A tyrosine on a β-strand, with a phenylalanine in a loop nearby, marks the binding site on this target, an acyltransferase from Actinomycetes. The binder is a 66-residue minibinder. All structures here are computed, and every effect on binding is judged from those models rather than measured.

The target sequence, possibly one domain of the enzyme: MFHAQRGGNLRPLGRRGCQFLDFGGITIGDRVLIGPGVTLSTAGHPVEVDERFGFITYAPIVIGDDVWIGAAATITPGVTIGHGSVVGAGAVVAKDVPPLSVVTATSIVERKRLRPPSPS

The starting binder: MRVYDPPARVSIEGGEVRLEIPPGAQLRVNLKRNTVRYIDEDGTDTLVAELTDDDRRIIVEAHRNQ

Predicted complex (target, then binder):
């Protein structure tokens, strides 16, 4: 059972596969929709290997009223999602989202085109 | 632990860790020095607590169990 710290009317369900890493504080407003497989993470470590075990960082997540977070999205520490906003499925949100905004995952980028197999 | 600034940004009560971090701010726990620093929304970095080794272990265990 996930425990929201305050302000939320939404009860996360474990059967949806969501991960709420809430030690740094997660505030969820009213009428928020959260798709399956969403990660809300309030904690991290430095990216440098020699610092990684030396520090823990915490920053809260705030989700405003009427927000819709699409399936499999990831919200990183310290992000505020303004009211009425939509987070597209699969998006990684590492910056604040203004109110009444739609943010989506980046479109695909072709990295390489493979050669067809040789006919035999 | 020794807490320097009210209101307390970190406390351990009954073996449970509470963090009080306003939106736009962050806490940084230094596990080698056993210090907790608070970075406000303007980027000002303030020492807010010194942890005992027991406090550090409680915080690390809580973090690992998330």
């Amino acid at each position: 059972m996930f425990h929201a710290q305050r302000g939320g009317n939404l009860r996360p369900l474990g059967r949806r596969g969501c991960q709420f890493l809430d030690f740094g504080g997660i505030t969820i407003g009213d009428r928020v929709l959260i798709g399956p497989g969403v990660t809300l993470s309030t904690a991290g470590h430095p990216v440098e290997v020699d610092e990684r075990f030396g520090f823990i960082t915490y920053a809260p997540i705030v989700i405003g009223d009427d927000v819709w977070i699409g399936a499999a999205a990831t919200i990183t520490p310290g992000v505020t999602i303004g009211h009425g906003s939509v987070v597209g499925a699969g998006a990684v949100v590492a910056k604040d989202v203004p109110p009444l905004s739609v943010v989506t995952a980046t479109s695909i980028v072709e990295r390489k085109r493979l050669r067809p197999p040789s006919p035999s | 632990m020794r807490v320097y600034d009210p209101p307390a940004r970190v406390s351990i009560e009954g073996g449970e860790v509470r963090l009080e971090i306003p939106p736009g701010a962050q806490l940084r726990v230094n596990l080698k020095r056993n210090t907790v620093r608070y970075i406000d929304e303007d980027g000002t970095d303030t020492l807010v607590a010194e942890l005992t080794d027991d406090d550090r272990r409680i915080i690390v265990e809580a973090h690992r169990n998330q």

The tyrosine is Tyr58 and the phenylalanine is Phe23. The binder lays its second strand along the target's strand, with Leu27, Val29 and the following loop residue Leu31 forming backbone hydrogen bonds to target Tyr58, Ile56 and Gly54, respectively. A binder loop carrying Val17, Leu19, Ile21 and Pro23 covers target Phe23, Tyr58, Pro60 and Val62. From the binder's helix, His63 hydrogen-bonds to target His45 and Tyr58. Each variant is compared with the baseline, the best design so far, and all mutations are in the binder.

What happens when Ala25Gly removes a methyl group just before the second strand? It is predicted to improve binding, and the variant becomes the baseline. Either residue only grazes target Tyr58, Ala59 and Pro60, while binder Gln26 takes over from Arg28 against target Thr57. Glycine's backbone freedom may help the loop settle into the strand.

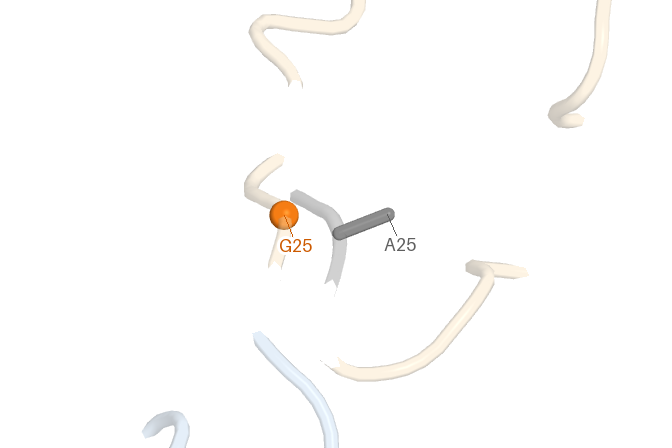
Ala25Gly, with the old side chain gray and the new one orange; target residues, blue in close-ups, are too distant to appear here. Here and below, any dashes link polar atoms that lie close in one sampled model; the text goes by what most predictions agree on, which may be fewer bonds.

How does the design fare with Leu19Gln in the loop and Leu27Phe in the strand? The pair is predicted to impair binding severely. Baseline Leu19 rests against target Phe23 and Tyr58, and binder Leu27 pairs with that tyrosine's backbone. The variant cannot be placed reliably on the target, so its contacts are unknown and neither mutation can be singled out.

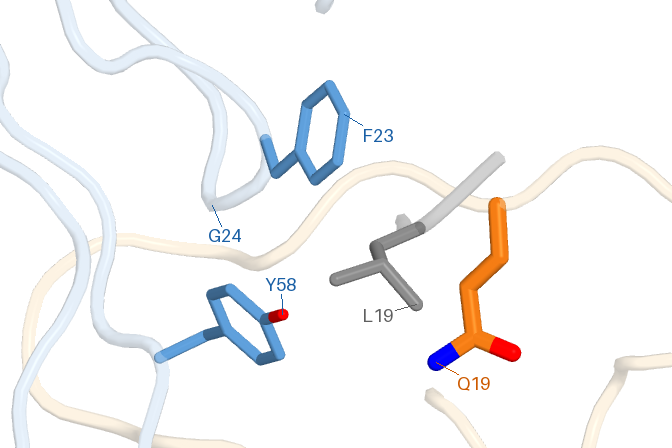
Leu19Gln, overlaid on the earlier design's pose, with target Phe23, Gly24 and Tyr58.

What does Val17Pro do in the same loop? Predicted binding stays about the same, and the baseline stands. Val17 has no steady contact in this baseline, whereas proline meets target Phe23. That gain may be offset elsewhere, as binder Gln26 leaves target Thr57 and binder His63 loses its hydrogen bond to target Tyr58.

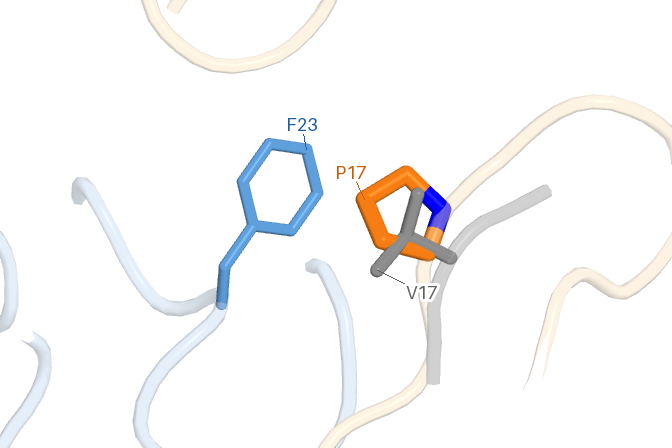
Val17Pro beside target Phe23.

What if Val17Pro comes with the strand mutation Asn30Asp? Binding is predicted to be essentially unchanged, so neither is kept. Proline again meets target Phe23 while binder His63 loses its bond to target Tyr58. Aspartate, nearly the same shape as asparagine, lies against target Phe55 just as its predecessor does.

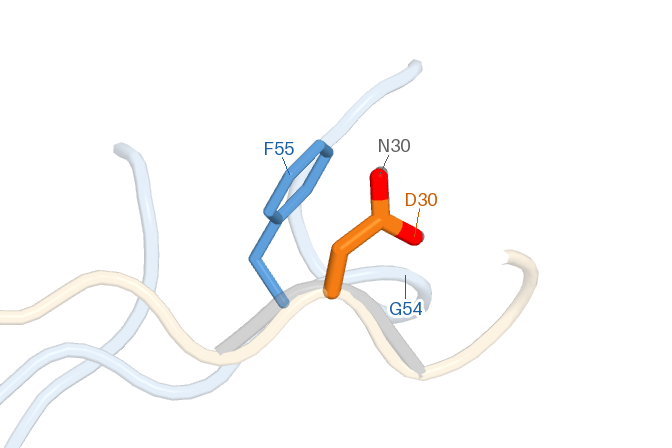
Asn30Asp with target Gly54 and Phe55.

What follows from Leu19Asn together with Val29Asn? This variant is predicted to impair binding. Asn19 trades packing against target Phe23 for a hydrogen bond to its backbone. Asn29 adds a bond to the backbone of target Ile56 but stops touching target Tyr58, which also loses its bond from binder His63. The new polar contacts apparently fail to repay the combined losses.

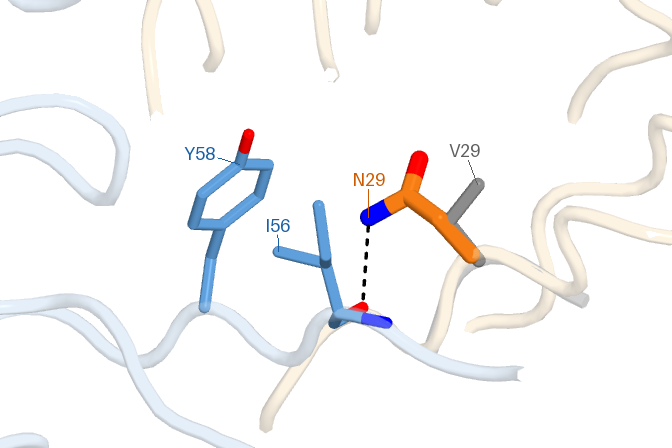
Val29Asn with target Ile56 and Tyr58.

Does pairing Met1Leu with Val17Pro make a difference? It leaves predicted binding about level, and the baseline remains. Neither residue at position 1 makes steady contact with the target. The familiar exchange recurs, with proline reaching target Phe23 and binder His63 giving up its bond to target Tyr58.

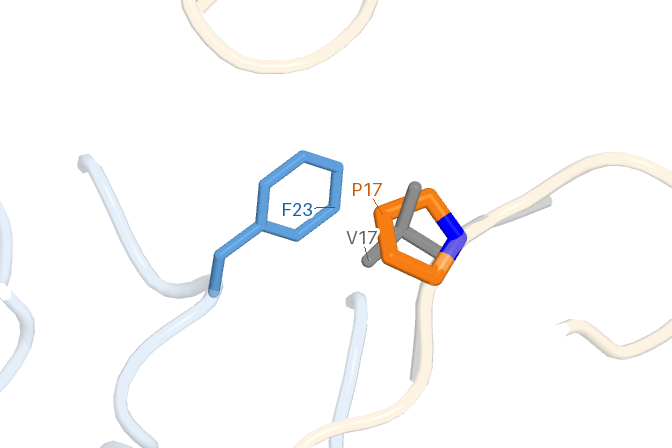
Val17Pro and its target neighbour Phe23.

And Met1Leu with His63Phe in the helix? This combination is predicted to impair binding greatly, and no dependable bound arrangement emerges. Baseline His63 touches target Ile56 and hydrogen-bonds to target Tyr58, a bond that phenylalanine's side chain cannot make. Since Met1Leu seems harmless in the previous variant, His63Phe is the likelier cause, though it is not tested alone.

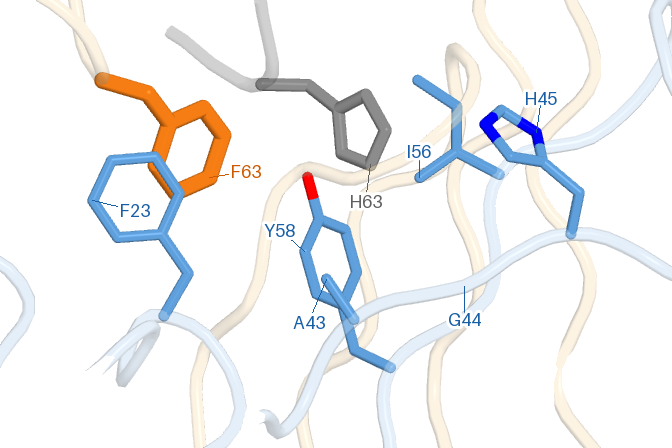
His63Phe, overlaid on the earlier design's pose, among target Phe23, Ala43, Gly44, His45, Ile56 and Tyr58.

What comes of combining Pro6Ser with Asn30Asp? Together they are predicted to improve binding, and both join Gly25 in the baseline. The contacts do not explain why. Loop position 6 has no steady target partner before or after, position 30 stays against target Phe55, and binder Gln26 loses its contact with target Ala59. The credit belongs to the pair.

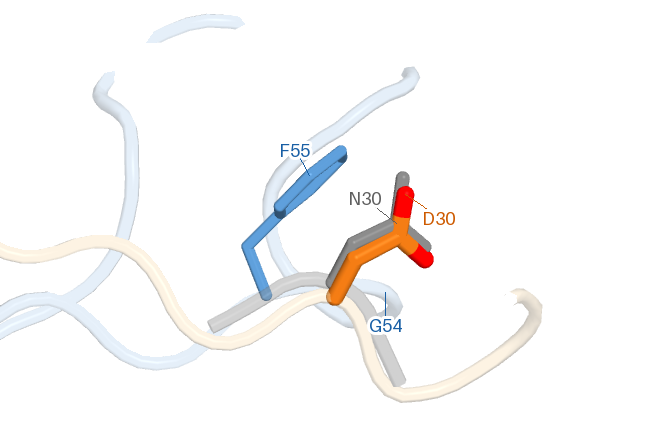
Asn30Asp next to target Gly54 and Phe55.

How do the positively charged loop mutations Glu16Arg and Leu31Lys affect things? Predicted binding hardly moves, and neither is adopted. Arg16 loses glutamate's faint contact with target His3. Lys31 preserves the backbone bond to target Gly54 and the packing against Gly54 and Ile56, plausibly through its long hydrocarbon stem. It adds a bond to the backbone of target Phe53, but binder Val29 slips off target Tyr58.

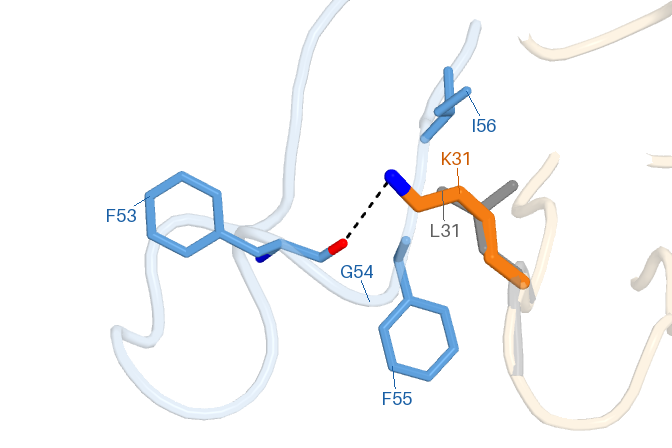
Leu31Lys with target Phe53, Gly54, Phe55 and Ile56.

What about Val17Pro alongside Val29Asn? The predicted effect is roughly neutral, leaving the baseline in place. Asn29 keeps the backbone pairing with target Ile56 but loses valine's contact with target Tyr58. New packing may compensate: binder Pro17, Ile59 and His63 all reach target Phe23, and His63 also leans on the tyrosine.

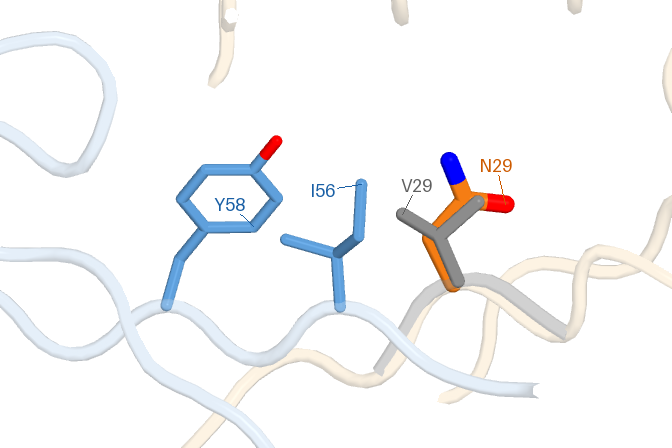
Val29Asn beside target Ile56 and Tyr58.

Where do Ile21Met and His63Asn take the design? They are predicted to impair binding sharply. Yet Met21 still covers target Gly24, Tyr58 and Pro60, and Asn63 still touches target Ile56 and bonds to Tyr58. Only the contact of binder Pro23 with target Pro60 disappears, which hardly explains so large a drop.

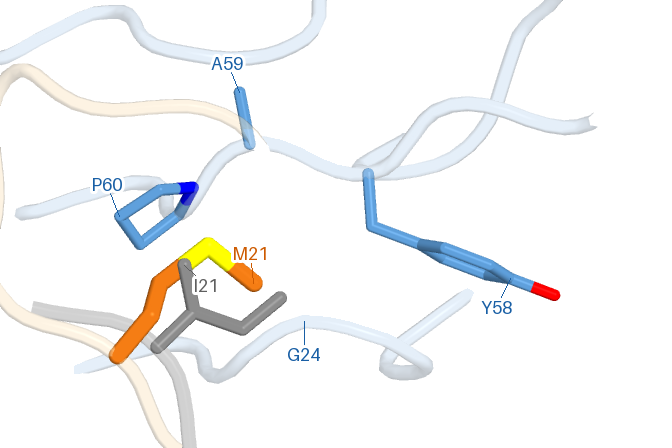
Ile21Met with target Gly24, Tyr58, Ala59 and Pro60.

What if one hydrophobic residue shrinks and another grows, with Leu19Val and Val29Met? This variant is predicted to impair binding heavily. The shorter Val19 keeps target Phe23 but no longer reaches Tyr58, and binder Pro23 leaves target Pro60. Met29 retains valine's contacts with target Ile56 and Tyr58. The fit around the tyrosine may be poorer, but the mutations' effects cannot be separated.

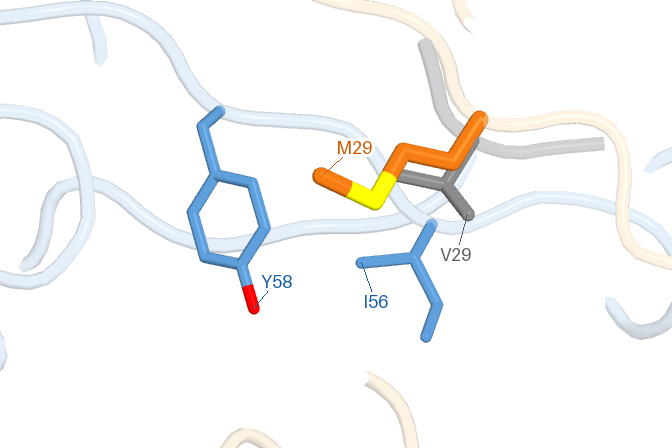
Val29Met with target Ile56 and Tyr58.

How does Leu19Trp fare with the helix mutation Ile59Gln? The pair is predicted to impair binding. Trp19 stays on target Tyr58 and swaps packing against Phe23 for a backbone bond, while Gln59 merely brushes target Ile56 and Tyr58. Binder His63 moves its hydrogen bond from target Tyr58 to His45, and binder Pro23 loses target Pro60. The bulky indole may be rearranging its surroundings.

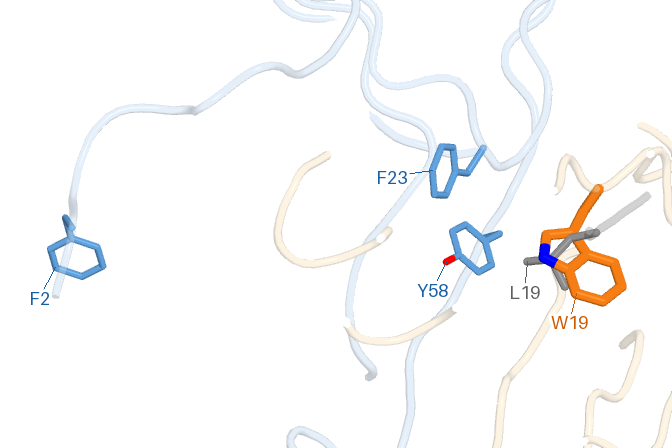
Leu19Trp among target Phe2, Phe23 and Tyr58.

What is the effect of Glu16Tyr with Asp30Glu? It is predicted to impair binding by a wide margin. Tyr16 loses the slight touch on target His3, and Glu30 remains against target Phe55. Binder Arg28 gains target Thr57 as binder Val29 loses target Tyr58. These modest shifts leave the size of the loss unexplained.

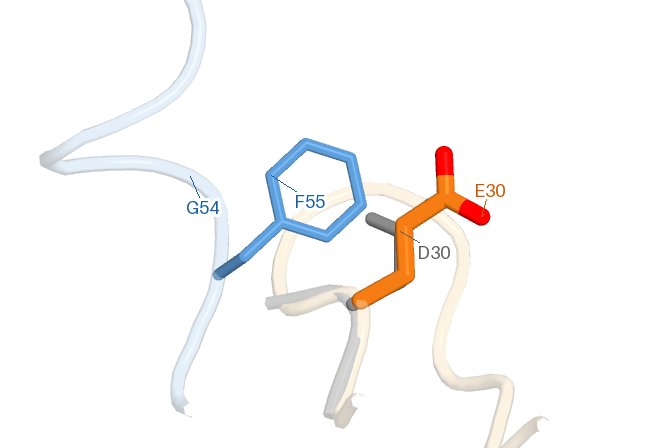
Asp30Glu with target Gly54 and Phe55.

What does Leu19Asn do by itself? Binding is predicted to stay much the same, and the baseline is retained. Leucine's packing against target Phe23 and Tyr58 gives way to hydrogen bonds from asparagine's backbone and side chain to the Phe23 backbone. This looks like an even trade, and suggests that the earlier loss with Val29Asn is not due to Asn19 alone, although the baselines differ.

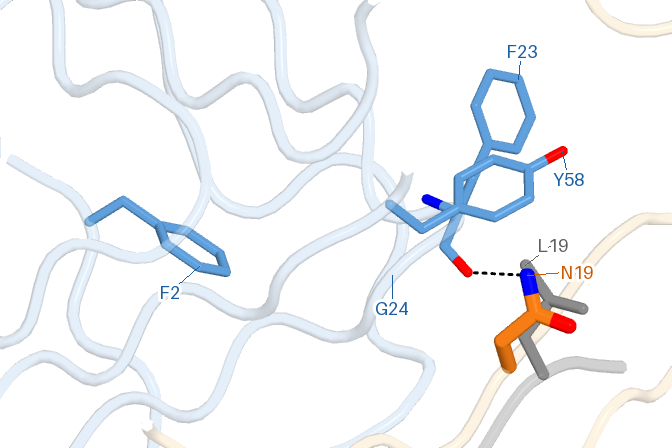
Leu19Asn with target Phe2, Phe23, Gly24 and Tyr58.

How does the helix respond to Val60Ala and Ala62Phe? These mutations are predicted to impair binding. Position 60 still only skims target Ile56, and Phe62 meets target Phe23, as alanine already does. Binder His63 switches its bond from target Tyr58 to His45, hinting that the altered bulk shifts the helix.

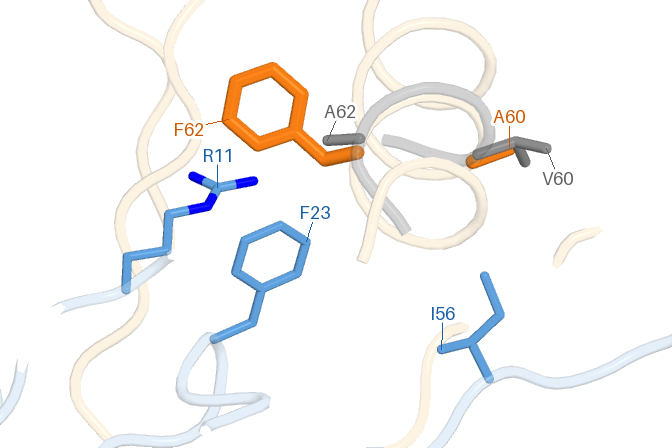
Ala62Phe and Val60Ala with target Arg11, Phe23 and Ile56.

What happens when Val17Pro and Leu19Asn are made together? The combination is predicted to improve binding and becomes the baseline. Asn19 bonds to the backbone of target Phe23, while Pro17 lies against both Phe23 and Tyr58, the rings that leucine vacates. Binder Glu16 and His63 also gain contact with target Phe23. Each mutation is about neutral alone (Val17Pro on an earlier baseline), so they appear to complement each other, one supplying hydrogen bonds and the other nonpolar cover.

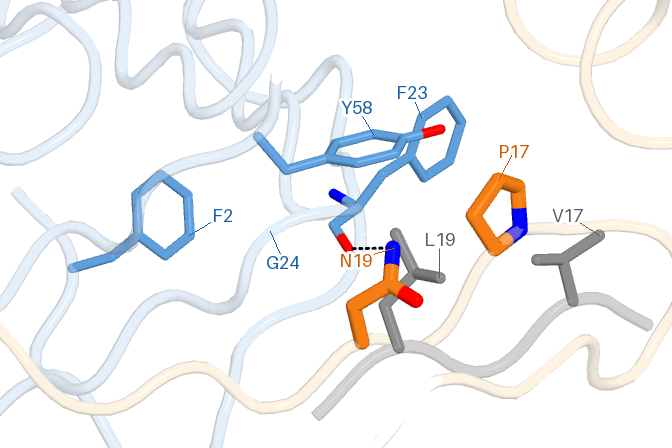
Leu19Asn and Val17Pro with target Phe2, Phe23, Gly24 and Tyr58.

What does Gln26Trp do at the start of the second strand? Predicted binding is about unchanged, and the mutation is not kept. Tryptophan retains glutamine's contact with target Ala59 and adds Thr57, so touching more of the target need not bring a predicted gain.

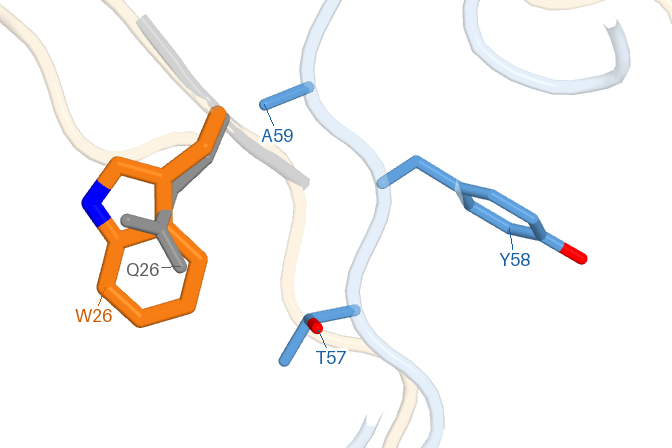
Gln26Trp with target Thr57, Tyr58 and Ala59.

The best design overall carries Pro6Ser, Val17Pro, Leu19Asn, Ala25Gly and Asn30Asp. It is predicted to bind far better than the starting binder, and its interface is modelled with confidence.

Its sequence: MRVYDSPARVSIEGGEPRNEIPPGGQLRVDLKRNTVRYIDEDGTDTLVAELTDDDRRIIVEAHRNQ

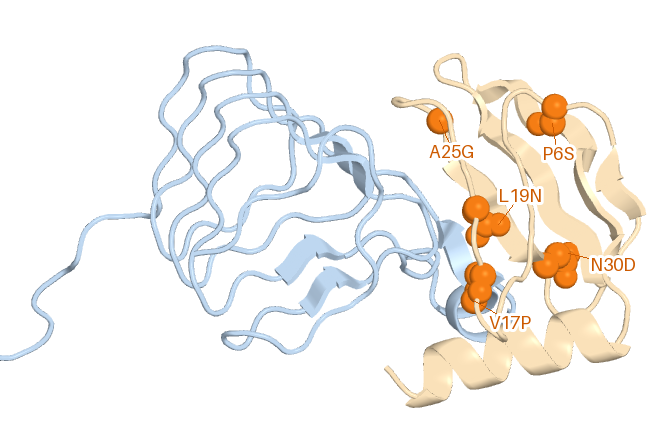
The whole final complex, with the target pale blue, the binder pale orange and the side chains that differ from the start as orange spheres.

For this target, the predictions favor a binder that pairs with the exposed strand and surrounds Tyr58 and Phe23. Binder Leu27, Val29 and Leu31 supply backbone hydrogen bonds and nonpolar packing along target Tyr58, Ile56 and Gly54. Between them, binder Arg28 and a short Asp30 rest on target Phe55, with the arginine forming a salt bridge to target Glu51. Glycine is preferred to alanine at binder position 25, leading into the strand.

In the binder's loop, the favored arrangement combines Pro17 over the target's aromatic rings with Asn19 bonding to the backbone of target Phe23. Binder Ile21 covers target Gly24, Tyr58 and Pro60, and binder Glu16 forms a salt bridge with target Arg11. In the helix, the models favor a small Ala62 against target Phe23, and His63, whose ring both packs into the site and hydrogen-bonds to target Tyr58.

The predictions argue against replacing binder His63 with phenylalanine or asparagine, placing large aromatics at 19, 27 or 62, using glutamine or valine at 19 or methionine at 21 or 29, and combining Glu16Tyr with Asp30Glu or Leu19Asn with Val29Asn. These warnings all come from paired mutations, so individual blame remains uncertain. Where a polar residue replaces a hydrophobic one beside the target's rings, the models favor having a neighbour take over the packing.